# Antibody Changes at the Surface of a Mannose-Specific Lectin

The target was a mannose-specific lectin from the plant subfamily Amaryllidoideae, and the binder was an antibody Fv.

Target sequence: DNILYSGETLSPGEFLNNGRYVFIMQEDCNLVLYDVDKPIWATNTGGLDRRCHLSMQSDGNLVVYSPRNNPIWASNTGGENGNYVCVLQKDRNVVIYGTARWATGTNIH

Starting design: VH: QVQLVQSGAEVKKPGSSVKVSCKASGYSFLFYEINWVRQAPGQGLEWMGEILFVEGNAYYNEKFKAKATITADKSTSTAYMELSSLRSEDTAVYYCARLSLSSKSGMDYWGQGTTVTVSS VL: DIQMTQSPSSLSASVGDRVTITCRASQDILSYLNWYQQKPGKAPKLLIYYADNLQSGVPSRFSGSGSGTDFTFTISSLQPEDIATYFCQQDISNPLTFGGGTKVEIK

The predicted pose of the binder on its target:
Amino acid sequence: DNILYSGETLSPGEFLNNGRYVFIMQEDCNLVLYDVDKPIWATNTGGLDRRCHLSMQSDGNLVVYSPRNNPIWASNTGGENGNYVCVLQKDRNVVIYGTARWATGTNIH
Amino acid sequence: QVQLVQSGAEVKKPGSSVKVSCKASGYSFLFYEINWVRQAPGQGLEWMGEILFVEGNAYYNEKFKAKATITADKSTSTAYMELSSLRSEDTAVYYCARLSLSSKSGMDYWGQGTTVTVSS
Amino acid sequence: DIQMTQSPSSLSASVGDRVTITCRASQDILSYLNWYQQKPGKAPKLLIYYADNLQSGVPSRFSGSGSGTDFTFTISSLQPEDIATYFCQQDISNPLTFGGGTKVEIK
């Protein structure tokens, strides 16, 4: 999977992937984007807490939390409550999108 | 088959240094780290530090930060720990062990241990 | 640092006995606790991870339980080959820390 939906979490060790790219919430609490085995981007938050989780929040903020729910890192993109997605794209970018353009309106409960 | 093979026993004089190696094989090193753990004679286990094989980052237990330097050579799949300014208190068995960055497993594979004896 | 207090430090039991070892963490570690067995002259061997998960190839007489700060390791029916020292270890934060160990002997 390459999408983390708002309200969803990457648990420790979980990841998004797209082809050769992996965006992983590592067990050492570093959030890292890999191109195969080359680290391209990271939060550099490893080495103290372990077992962090990554939350795509309904306020649009992407946050790494410690196991005790202390914020370790944030995208600092919090704002209005809504539906957001964090997408690992084919161009290797990781992007948060929030604006719907069209819907069938067929959602269920 | 996962293996961690360590260098042989060392007898050293006080004030000298020693470099212990840990050669890893049989698994993809992506999303794994190597940990160093010491055990003094008749004593328990102490975590000394870790190295992230692919990333190359090393993190230390503050207690051993001035004593140990942890490095890795990715091309030979070998982690190293150098102990400096050796004293008799550094006499111990030193283990390497792997730990996953992608699962909540424990240290599932250990090296055989390297005995370092510091005596005059 | 998170201190791991293990008890008892040693015990003797008969073959077939139920053996229980406890481990207390100085802080809440959720379920991030592992148990290792170490026989004389050998490296530690992982038995239990994440409090209650049995490592592949480990006999089912070994089990773990607990969460938060209080953890228990059990050998349901002690066997002669279980003579060893057992260690708990937390991996929720650095530095990783071990309990002091429990030496298990046969009467």
């Amino acid at each position: 999977d390459n999408i983390l939906y708002s309200g969803e979490t990457l648990s420790p060790g979980e990841f998004l992937n797209n082809g050769r790219y992996v965006f992983i919430m590592q067990e050492d609490c570093n959030l890292v984007l890999y191109d195969v085995d080359k680290p391209i981007w990271a939060t550099n938050t490893g080495g103290l807490d372990r077992r962090c989780h990554l939350s795509m929040q309904s306020d649009g903020n992407l946050v790494v939390y410690s196991p005790r729910n202390n914020p370790i890192w944030a995208s600092n993109t919090g704002g209005e409550n809504g539906n957001y997605v964090c997408v690992l794209q084919k161009d290797r970018n990781v992007v948060i999108y929030g604006t719907a353009r069209w819907a069938t309106g067929t959602n269920i409960h | 088959q996962v293996q961690l093979v360590q260098s042989g026993a060392e007898v050293k004089k006080p004030g000298s240094s020693v470099k212990v190696s840990c050669k890893a094989s049989g698994y993809s090193f992506l999303f794994y780290e190597i940990n160093w753990v010491r055990q003094a004679p008749g004593q328990g286990l102490e975590w000394m530090g870790e190295i992230l094989f692919v990333e190359g980052n090393a993190y230390y237990n503050e207690k051993f930060k001035a004593k140990a330097t942890i490095t890795a050579d990715k091309s030979t799949s070998t982690a190293y720990m150098e102990l400096s300014s050796l004293r008799s208190e550094d006499t111990a068995v030193y283990y390497c062990a792997r730990l996953s960055l992608s699962s909540k497993s424990g240290m599932d594979y250990w090296g055989q241990g390297t005995t370092v004896t510091v005596s005059s | 640092d998170i201190q791991m207090t293990q008890s008892p430090s040693s015990l003797s039991a008969s073959v077939g006995d139920r053996v229980t070892i406890t481990c207390r963490a100085s802080q809440d570690i959720l379920s991030y606790l592992n148990w290792y067995q170490q026989k004389p002259g050998k490296a530690p061997k992982l038995l239990i991870y994440y409090a209650d998960n049995l490592q592949s190839g480990v006999p089912s007489r070994f089990s773990g339980s607990g969460s938060g700060t209080d953890f228990t390791f059990t050998i349901s029916s002690l066997q002669p080959e279980d003579i060893a020292t057992y260690f708990c270890q937390q991996d929720i934060s650095n530095p990783l820390t071990f309990g002091g160990g429990t030496k298990v002997e046969i009467k």

The site combined a hydrophobic patch on strands (V22, I24, Y34) with loops bearing acidic (E27, D28, D37) and basic (R50, R51, R68) residues. Binder residues are marked HC (heavy chain) or LC (light chain), and unmarked residues are the target's, with numbering sequential along each chain. All structures and outcomes were computed, and none was measured. Each round changed the working design, the best found so far.

## Round 1: HC E55→L and LC N94→L

HC E55 hydrogen-bonded to Y34 but lay near the like-charged D28, while LC N94 hydrogen-bonded to G47, L48 and R50. Leucine at both positions was predicted to destabilize the complex severely. HC L55 rested against P39, and LC L94 kept only the backbone bond to L48 alongside its packing. Nonpolar contact probably could not repay the lost hydrogen bonds.

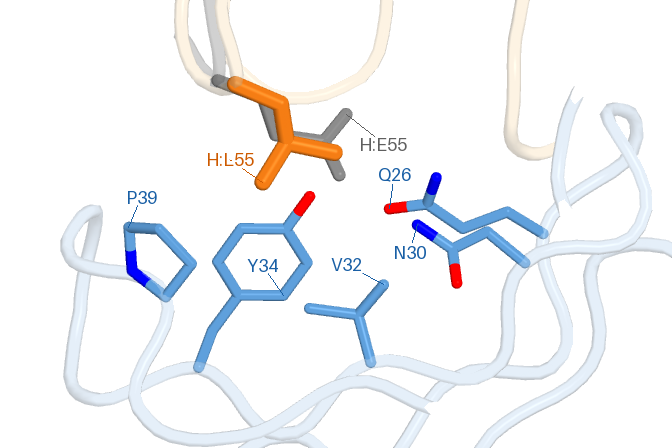
HC E55→L is shown near target Q26, Y34 and P39, with the old side chain gray, the new one orange and target residues blue. The close-ups each come from a single predicted structure, whose polar contacts are dashed; the text counts only contacts that most of the models share.

## Round 2: HC L101→A, HC S105→P and LC L96→F

HC L101 lay against Q26 and D28 and shared a backbone hydrogen bond with E27; HC S105 grazed R51, and LC L96 grazed R50. The variant was predicted to bind much more weakly. The proline and phenylalanine packed against their arginines, but the alanine only brushed P12, and the antibody shifted. Shortening HC L101 may have removed a support.

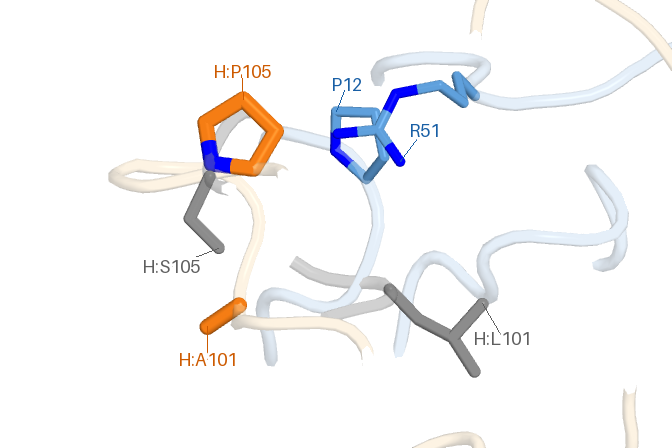
HC L101→A and HC S105→P appear near target P12 and R51, with the old binder superimposed on the new pose.

## Round 3: HC K104→W, LC Q27→E, LC I29→W and LC L96→D

The HC K104 backbone hydrogen-bonded to E27. LC Q27 and LC I29 lightly touched R68, as LC L96 did R50. Predicted binding weakened sharply. The antibody could not be placed reliably, so no contacts explained the loss.

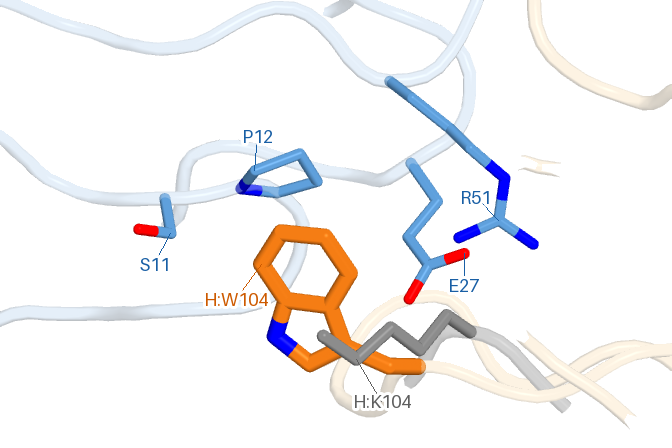
HC K104→W is drawn with target S11, P12, E27 and R51.

## Round 4: HC L52→Y, HC E55→L, HC K104→Y and LC Y32→D

HC L52 skirted Q26 and D28, HC E55 bonded to Y34, the HC K104 backbone bonded to E27, and LC Y32 leaned on R51. Together, the changes were predicted to destabilize the complex greatly. No dependable structure emerged, leaving the cause unresolved.

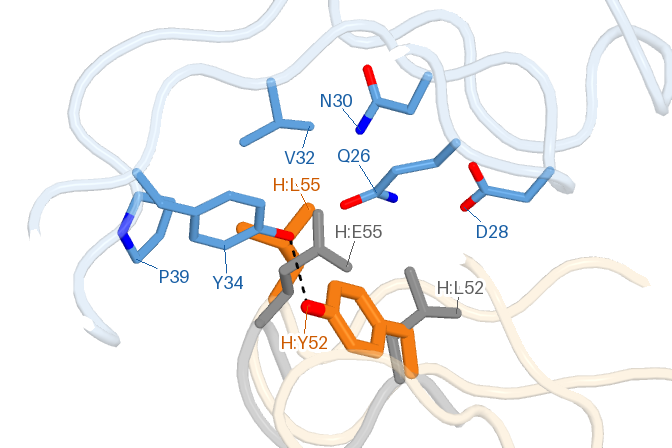
HC E55→L and HC L52→Y appear beside target Q26, D28, Y34 and P39.

## Round 5: HC S103→P, LC N94→D and LC L96→Y

The HC S103 backbone hydrogen-bonded to R51, LC N94 engaged G47, L48 and R50, and LC L96 just reached R50. Much weaker binding was predicted. The binding geometry was uncertain, and the loss could not be traced to any one change.

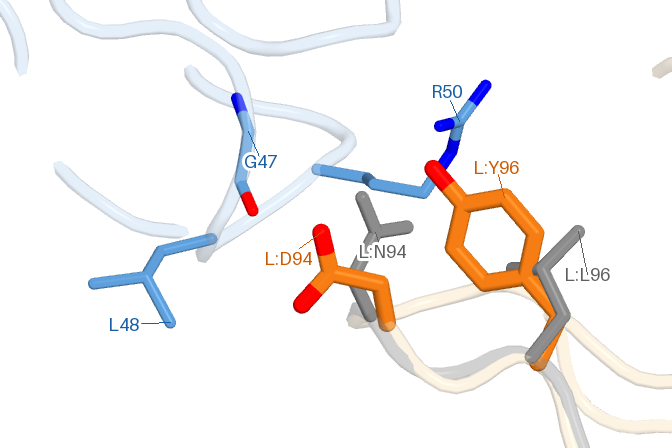
LC N94→D and LC L96→Y are overlaid on the earlier pose near target G47, L48 and R50.

## Round 6: HC E50→R, HC E55→R and HC Y59→V

HC E50 formed a salt bridge with target R50, HC E55 bonded to Y34, and HC Y59 covered G46 and G47. This set was predicted to destabilize the complex. HC R50 paired with D28 but lay close to target R50, HC R55 bonded to N44, and HC V59 retained only G47. Turning an attractive charge pair into a repulsive one probably contributed.

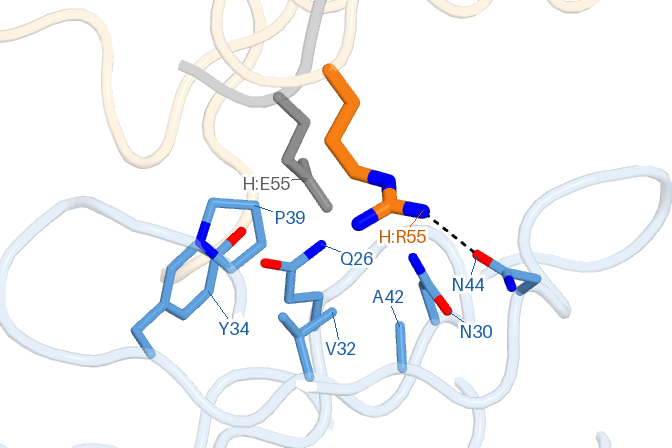
HC E55→R is shown among target Y34, P39, A42 and N44.

## Round 7: HC L101→R and HC S102→G

HC L101 contacted Q26, E27 and D28, whereas HC S102 only skimmed G13, I24 and E27. The variant was predicted to bind more tightly and became the working design. HC R101 settled against G13 and F15, and HC G102 formed a backbone hydrogen bond with P12, although HC E33 lost its salt bridge to R50. Glycine's flexibility and arginine's reach may together have let the loop engage this neighboring surface.

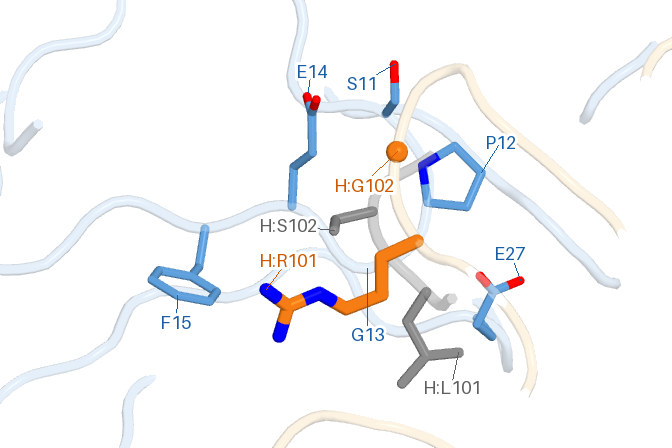
HC L101→R and HC S102→G appear near target P12, G13, F15 and E27, with the old binder superimposed on the new pose.

## Round 8: HC Y59→H, HC S100→Y, LC Y32→D and LC L96→W

HC Y59 now hydrogen-bonded to D28 and G47, and HC S100 brushed E27 and R51. LC Y32 lay against R51 and P67, and LC L96 against R50. The replacements were predicted to destabilize the complex severely. Removing two well-placed tyrosines may have mattered, but there was no reliable structure to check.

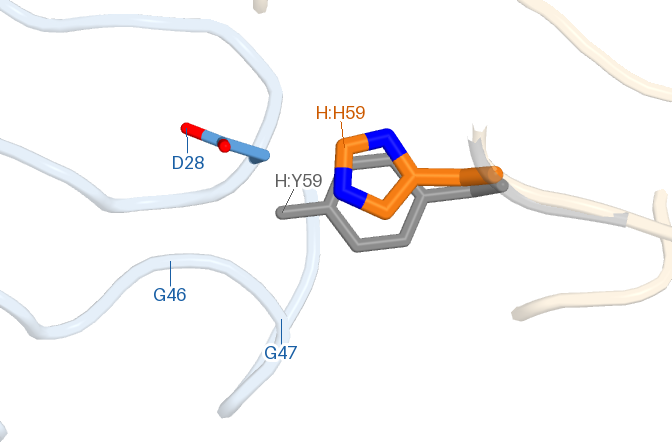
HC Y59→H is overlaid on the earlier pose beside target D28, G46 and G47.

## Round 9: HC F31→M and HC V54→W

HC F31 covered V22, I24 and Y34, while HC V54 contacted Y34 and D37. The resulting antibody was predicted to bind far more weakly. The tryptophan added contact with V22, but the methionine left the patch for F15, and HC E33 approached the like-charged E27. The larger ring apparently could not stand in for the phenylalanine.

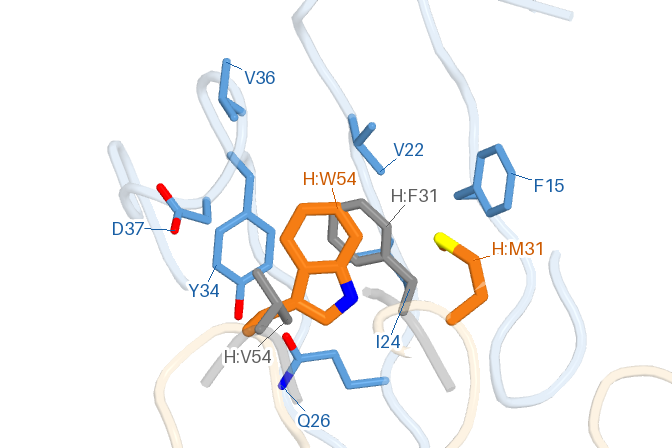
HC V54→W and HC F31→M are drawn with target F15, V22, I24, Y34 and D37.

## Round 10: HC V54→W, HC S103→H, LC I92→Y and LC N94→W

HC V54 sat against Y34 and D37, HC S103 grazed S11 and E14, LC I92 contacted P67, and LC N94 bonded to R50. Weaker binding was predicted. Every new residue gained contacts, including a hydrogen bond from LC Y92 to R68. However, HC W54 spread over V22 and I24 while HC F31 lost I24 and Y34, suggesting that the two rings competed for one patch.

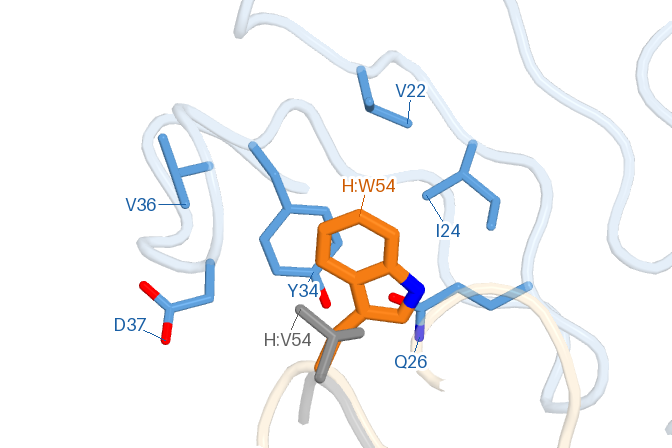
HC V54→W appears beside target V22, I24, Y34 and D37.

## Round 11: HC F31→D, HC Y59→L and LC D91→R

HC F31 occupied the hydrophobic patch, HC Y59 engaged D28 and G47, and the LC D91 backbone bonded to R50. These changes were predicted to destabilize the complex greatly. No trustworthy arrangement was found, although an acid on a nonpolar patch and an arginine among arginines were both plausible liabilities.

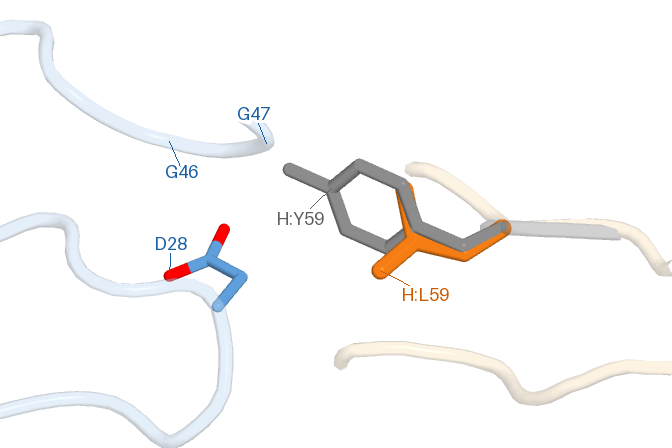
HC Y59→L is overlaid on the earlier pose near target D28, G46 and G47.

## Round 12: HC E50→Q, HC E55→M, HC L99→Y and HC S105→Q

HC E50 paired with R50, HC E55 now bonded to Q26, HC L99 rested on E27, and HC S105 grazed R51. The variant was predicted to bind more weakly. HC Q50 offered R50 a hydrogen bond in place of the salt bridge, and the other new residues made only glancing contacts. The loss probably reflected several weakened interactions.

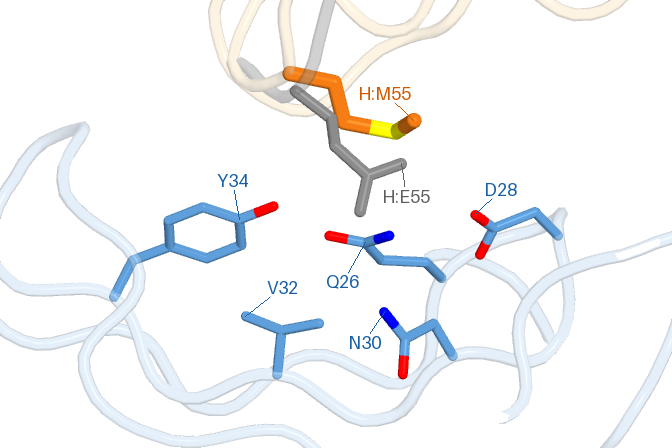
HC E55→M is shown with target Q26, D28 and Y34.

## Round 13: HC E33→Y, HC V54→I, HC E55→L and HC G102→S

HC E33 contacted E27, HC V54 met Y34 and D37, HC E55 bonded to Q26, and HC G102 bonded to P12. Predicted binding fell steeply. HC Y33 gained a bond to D28, HC I54 kept the valine's partners, HC L55 lay against Y34 and P39, and the HC S102 backbone bonded to R51. Losing the Q26 and P12 bonds may have outweighed these gains.

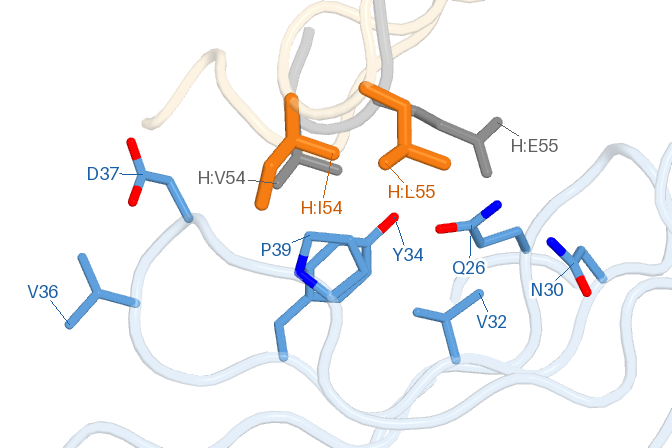
HC E55→L and HC V54→I appear near target Q26, Y34, D37 and P39.

## Round 14: HC E55→N, HC S105→G and LC Q55→E

HC E55 bonded to Q26 but remained near the acidic D28. HC S105 brushed R51, and LC Q55 had no lasting target contact. The combination was predicted to stabilize the complex and was carried forward. HC N55 hydrogen-bonded to Y34, while the other two positions gained no contacts. Asparagine plausibly relieved repulsion while preserving a polar interaction, though its effect was not isolated.

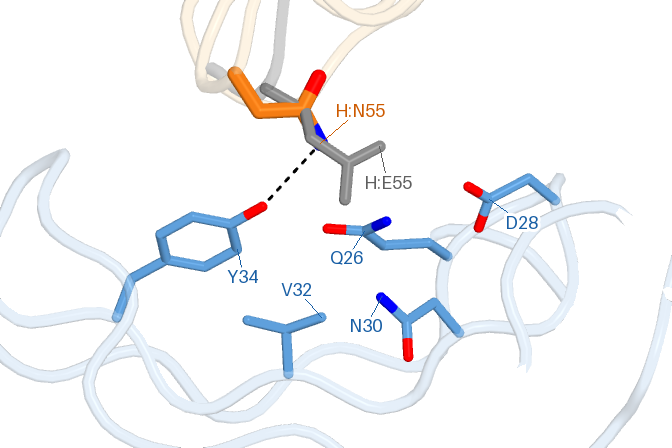
HC E55→N is drawn beside target Q26, D28 and Y34.

## Round 15: HC S28→D, HC Y32→R, HC G106→A and LC D91→P

HC S28 and HC Y32 made no persistent target contact, and HC G106 grazed R51. LC D91 formed a salt bridge with R51 and a backbone bond to R50. Tighter binding was predicted, and all four changes entered the working design. LC P91 kept the backbone bond and packed against R51, and HC R101 gained a bond to the G13 backbone. The three new HC residues made no steady contact. Proline may have stiffened its loop, but the contacts alone did not explain the gain.

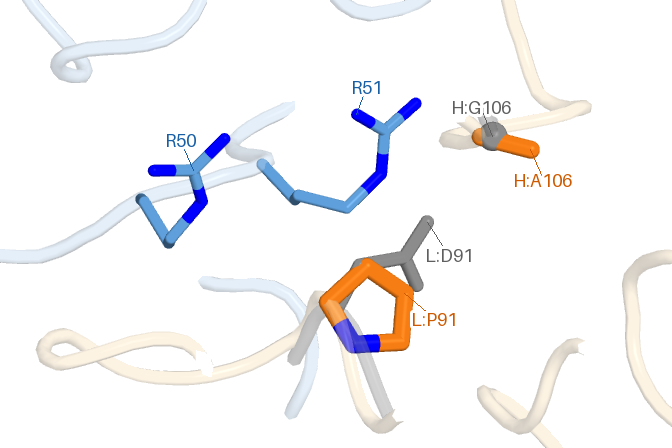
LC D91→P and HC G106→A are shown with target R50 and R51.

## Round 16: HC L30→N, HC F31→W, HC G102→D and LC S93→T

HC L30 skimmed V36, and LC S93 skimmed R50. HC F31 covered the hydrophobic patch, and the HC G102 backbone bonded to P12 and R51. The changes were predicted to destabilize the complex. HC W31 preserved the patch contacts and LC T93 still grazed R50, but HC N30 and HC D102 disengaged. The missing glycine bonds seemed the likeliest cause.

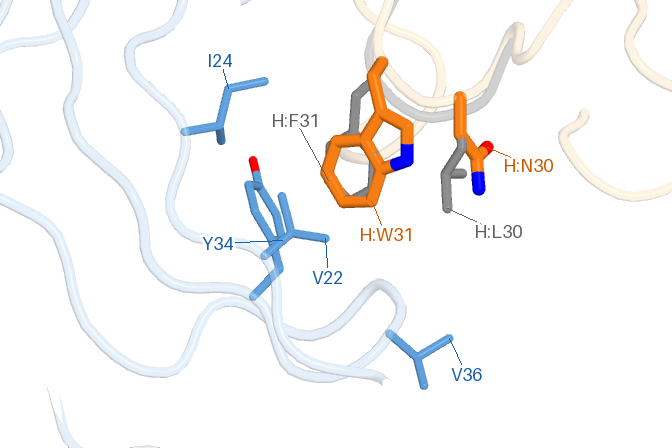
HC F31→W and HC L30→N appear beside target V22, I24, Y34 and V36.

## Round 17: LC I29→Q, LC Y32→V and LC P91→Y

LC I29 brushed R68, LC Y32 lay against R51 and P67, and LC P91 engaged R50 and R51. This variant was predicted to bind more weakly. LC Q29 lost contact, LC V32 scarcely reached R51, and LC Y91 packed against R51 without the backbone bond to R50. A looser hold on these arginines probably contributed.

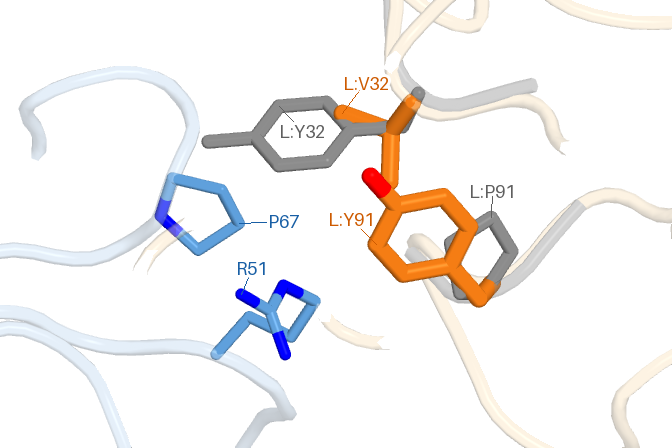
LC P91→Y and LC Y32→V are drawn with target R51 and P67.

## The combined changes

The best design carried the changes from rounds 7, 14 and 15 and was predicted to bind far more tightly than the starting antibody, with a confidently modelled interface.

Final design: VH: QVQLVQSGAEVKKPGSSVKVSCKASGYDFLFREINWVRQAPGQGLEWMGEILFVNGNAYYNEKFKAKATITADKSTSTAYMELSSLRSEDTAVYYCARLSRGSKGAMDYWGQGTTVTVSS VL: DIQMTQSPSSLSASVGDRVTITCRASQDILSYLNWYQQKPGKAPKLLIYYADNLESGVPSRFSGSGSGTDFTFTISSLQPEDIATYFCQQPISNPLTFGGGTKVEIK

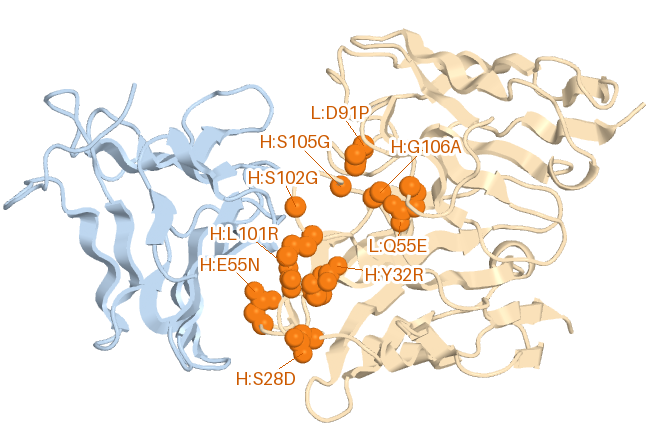
The whole final complex is shown with the target pale blue, the binder pale orange and side chains that differ from the start as orange spheres.

The predictions favored an aromatic ring at HC 31 over V22, I24 and Y34, with a compact valine at HC 54 beside it. They also favored a neutral hydrogen-bonding side chain at HC 55, tyrosine at HC 59 against D28 and G47, and arginine followed by glycine at HC 101 and HC 102 along P12 to E14. The target's R50 and R51 were best met by glutamate at HC 50, asparagine at LC 94, tyrosine at LC 32 and proline at LC 91.

Designs were predicted to bind more weakly when they placed tryptophan at HC 54, made HC 55 nonpolar, removed the negative charge at HC 50, or replaced HC G102, HC Y59 or LC Y32. Because every round combined changes, these preferences remained inferences, but they generally favored preserving well-placed polar contacts over adding bulk.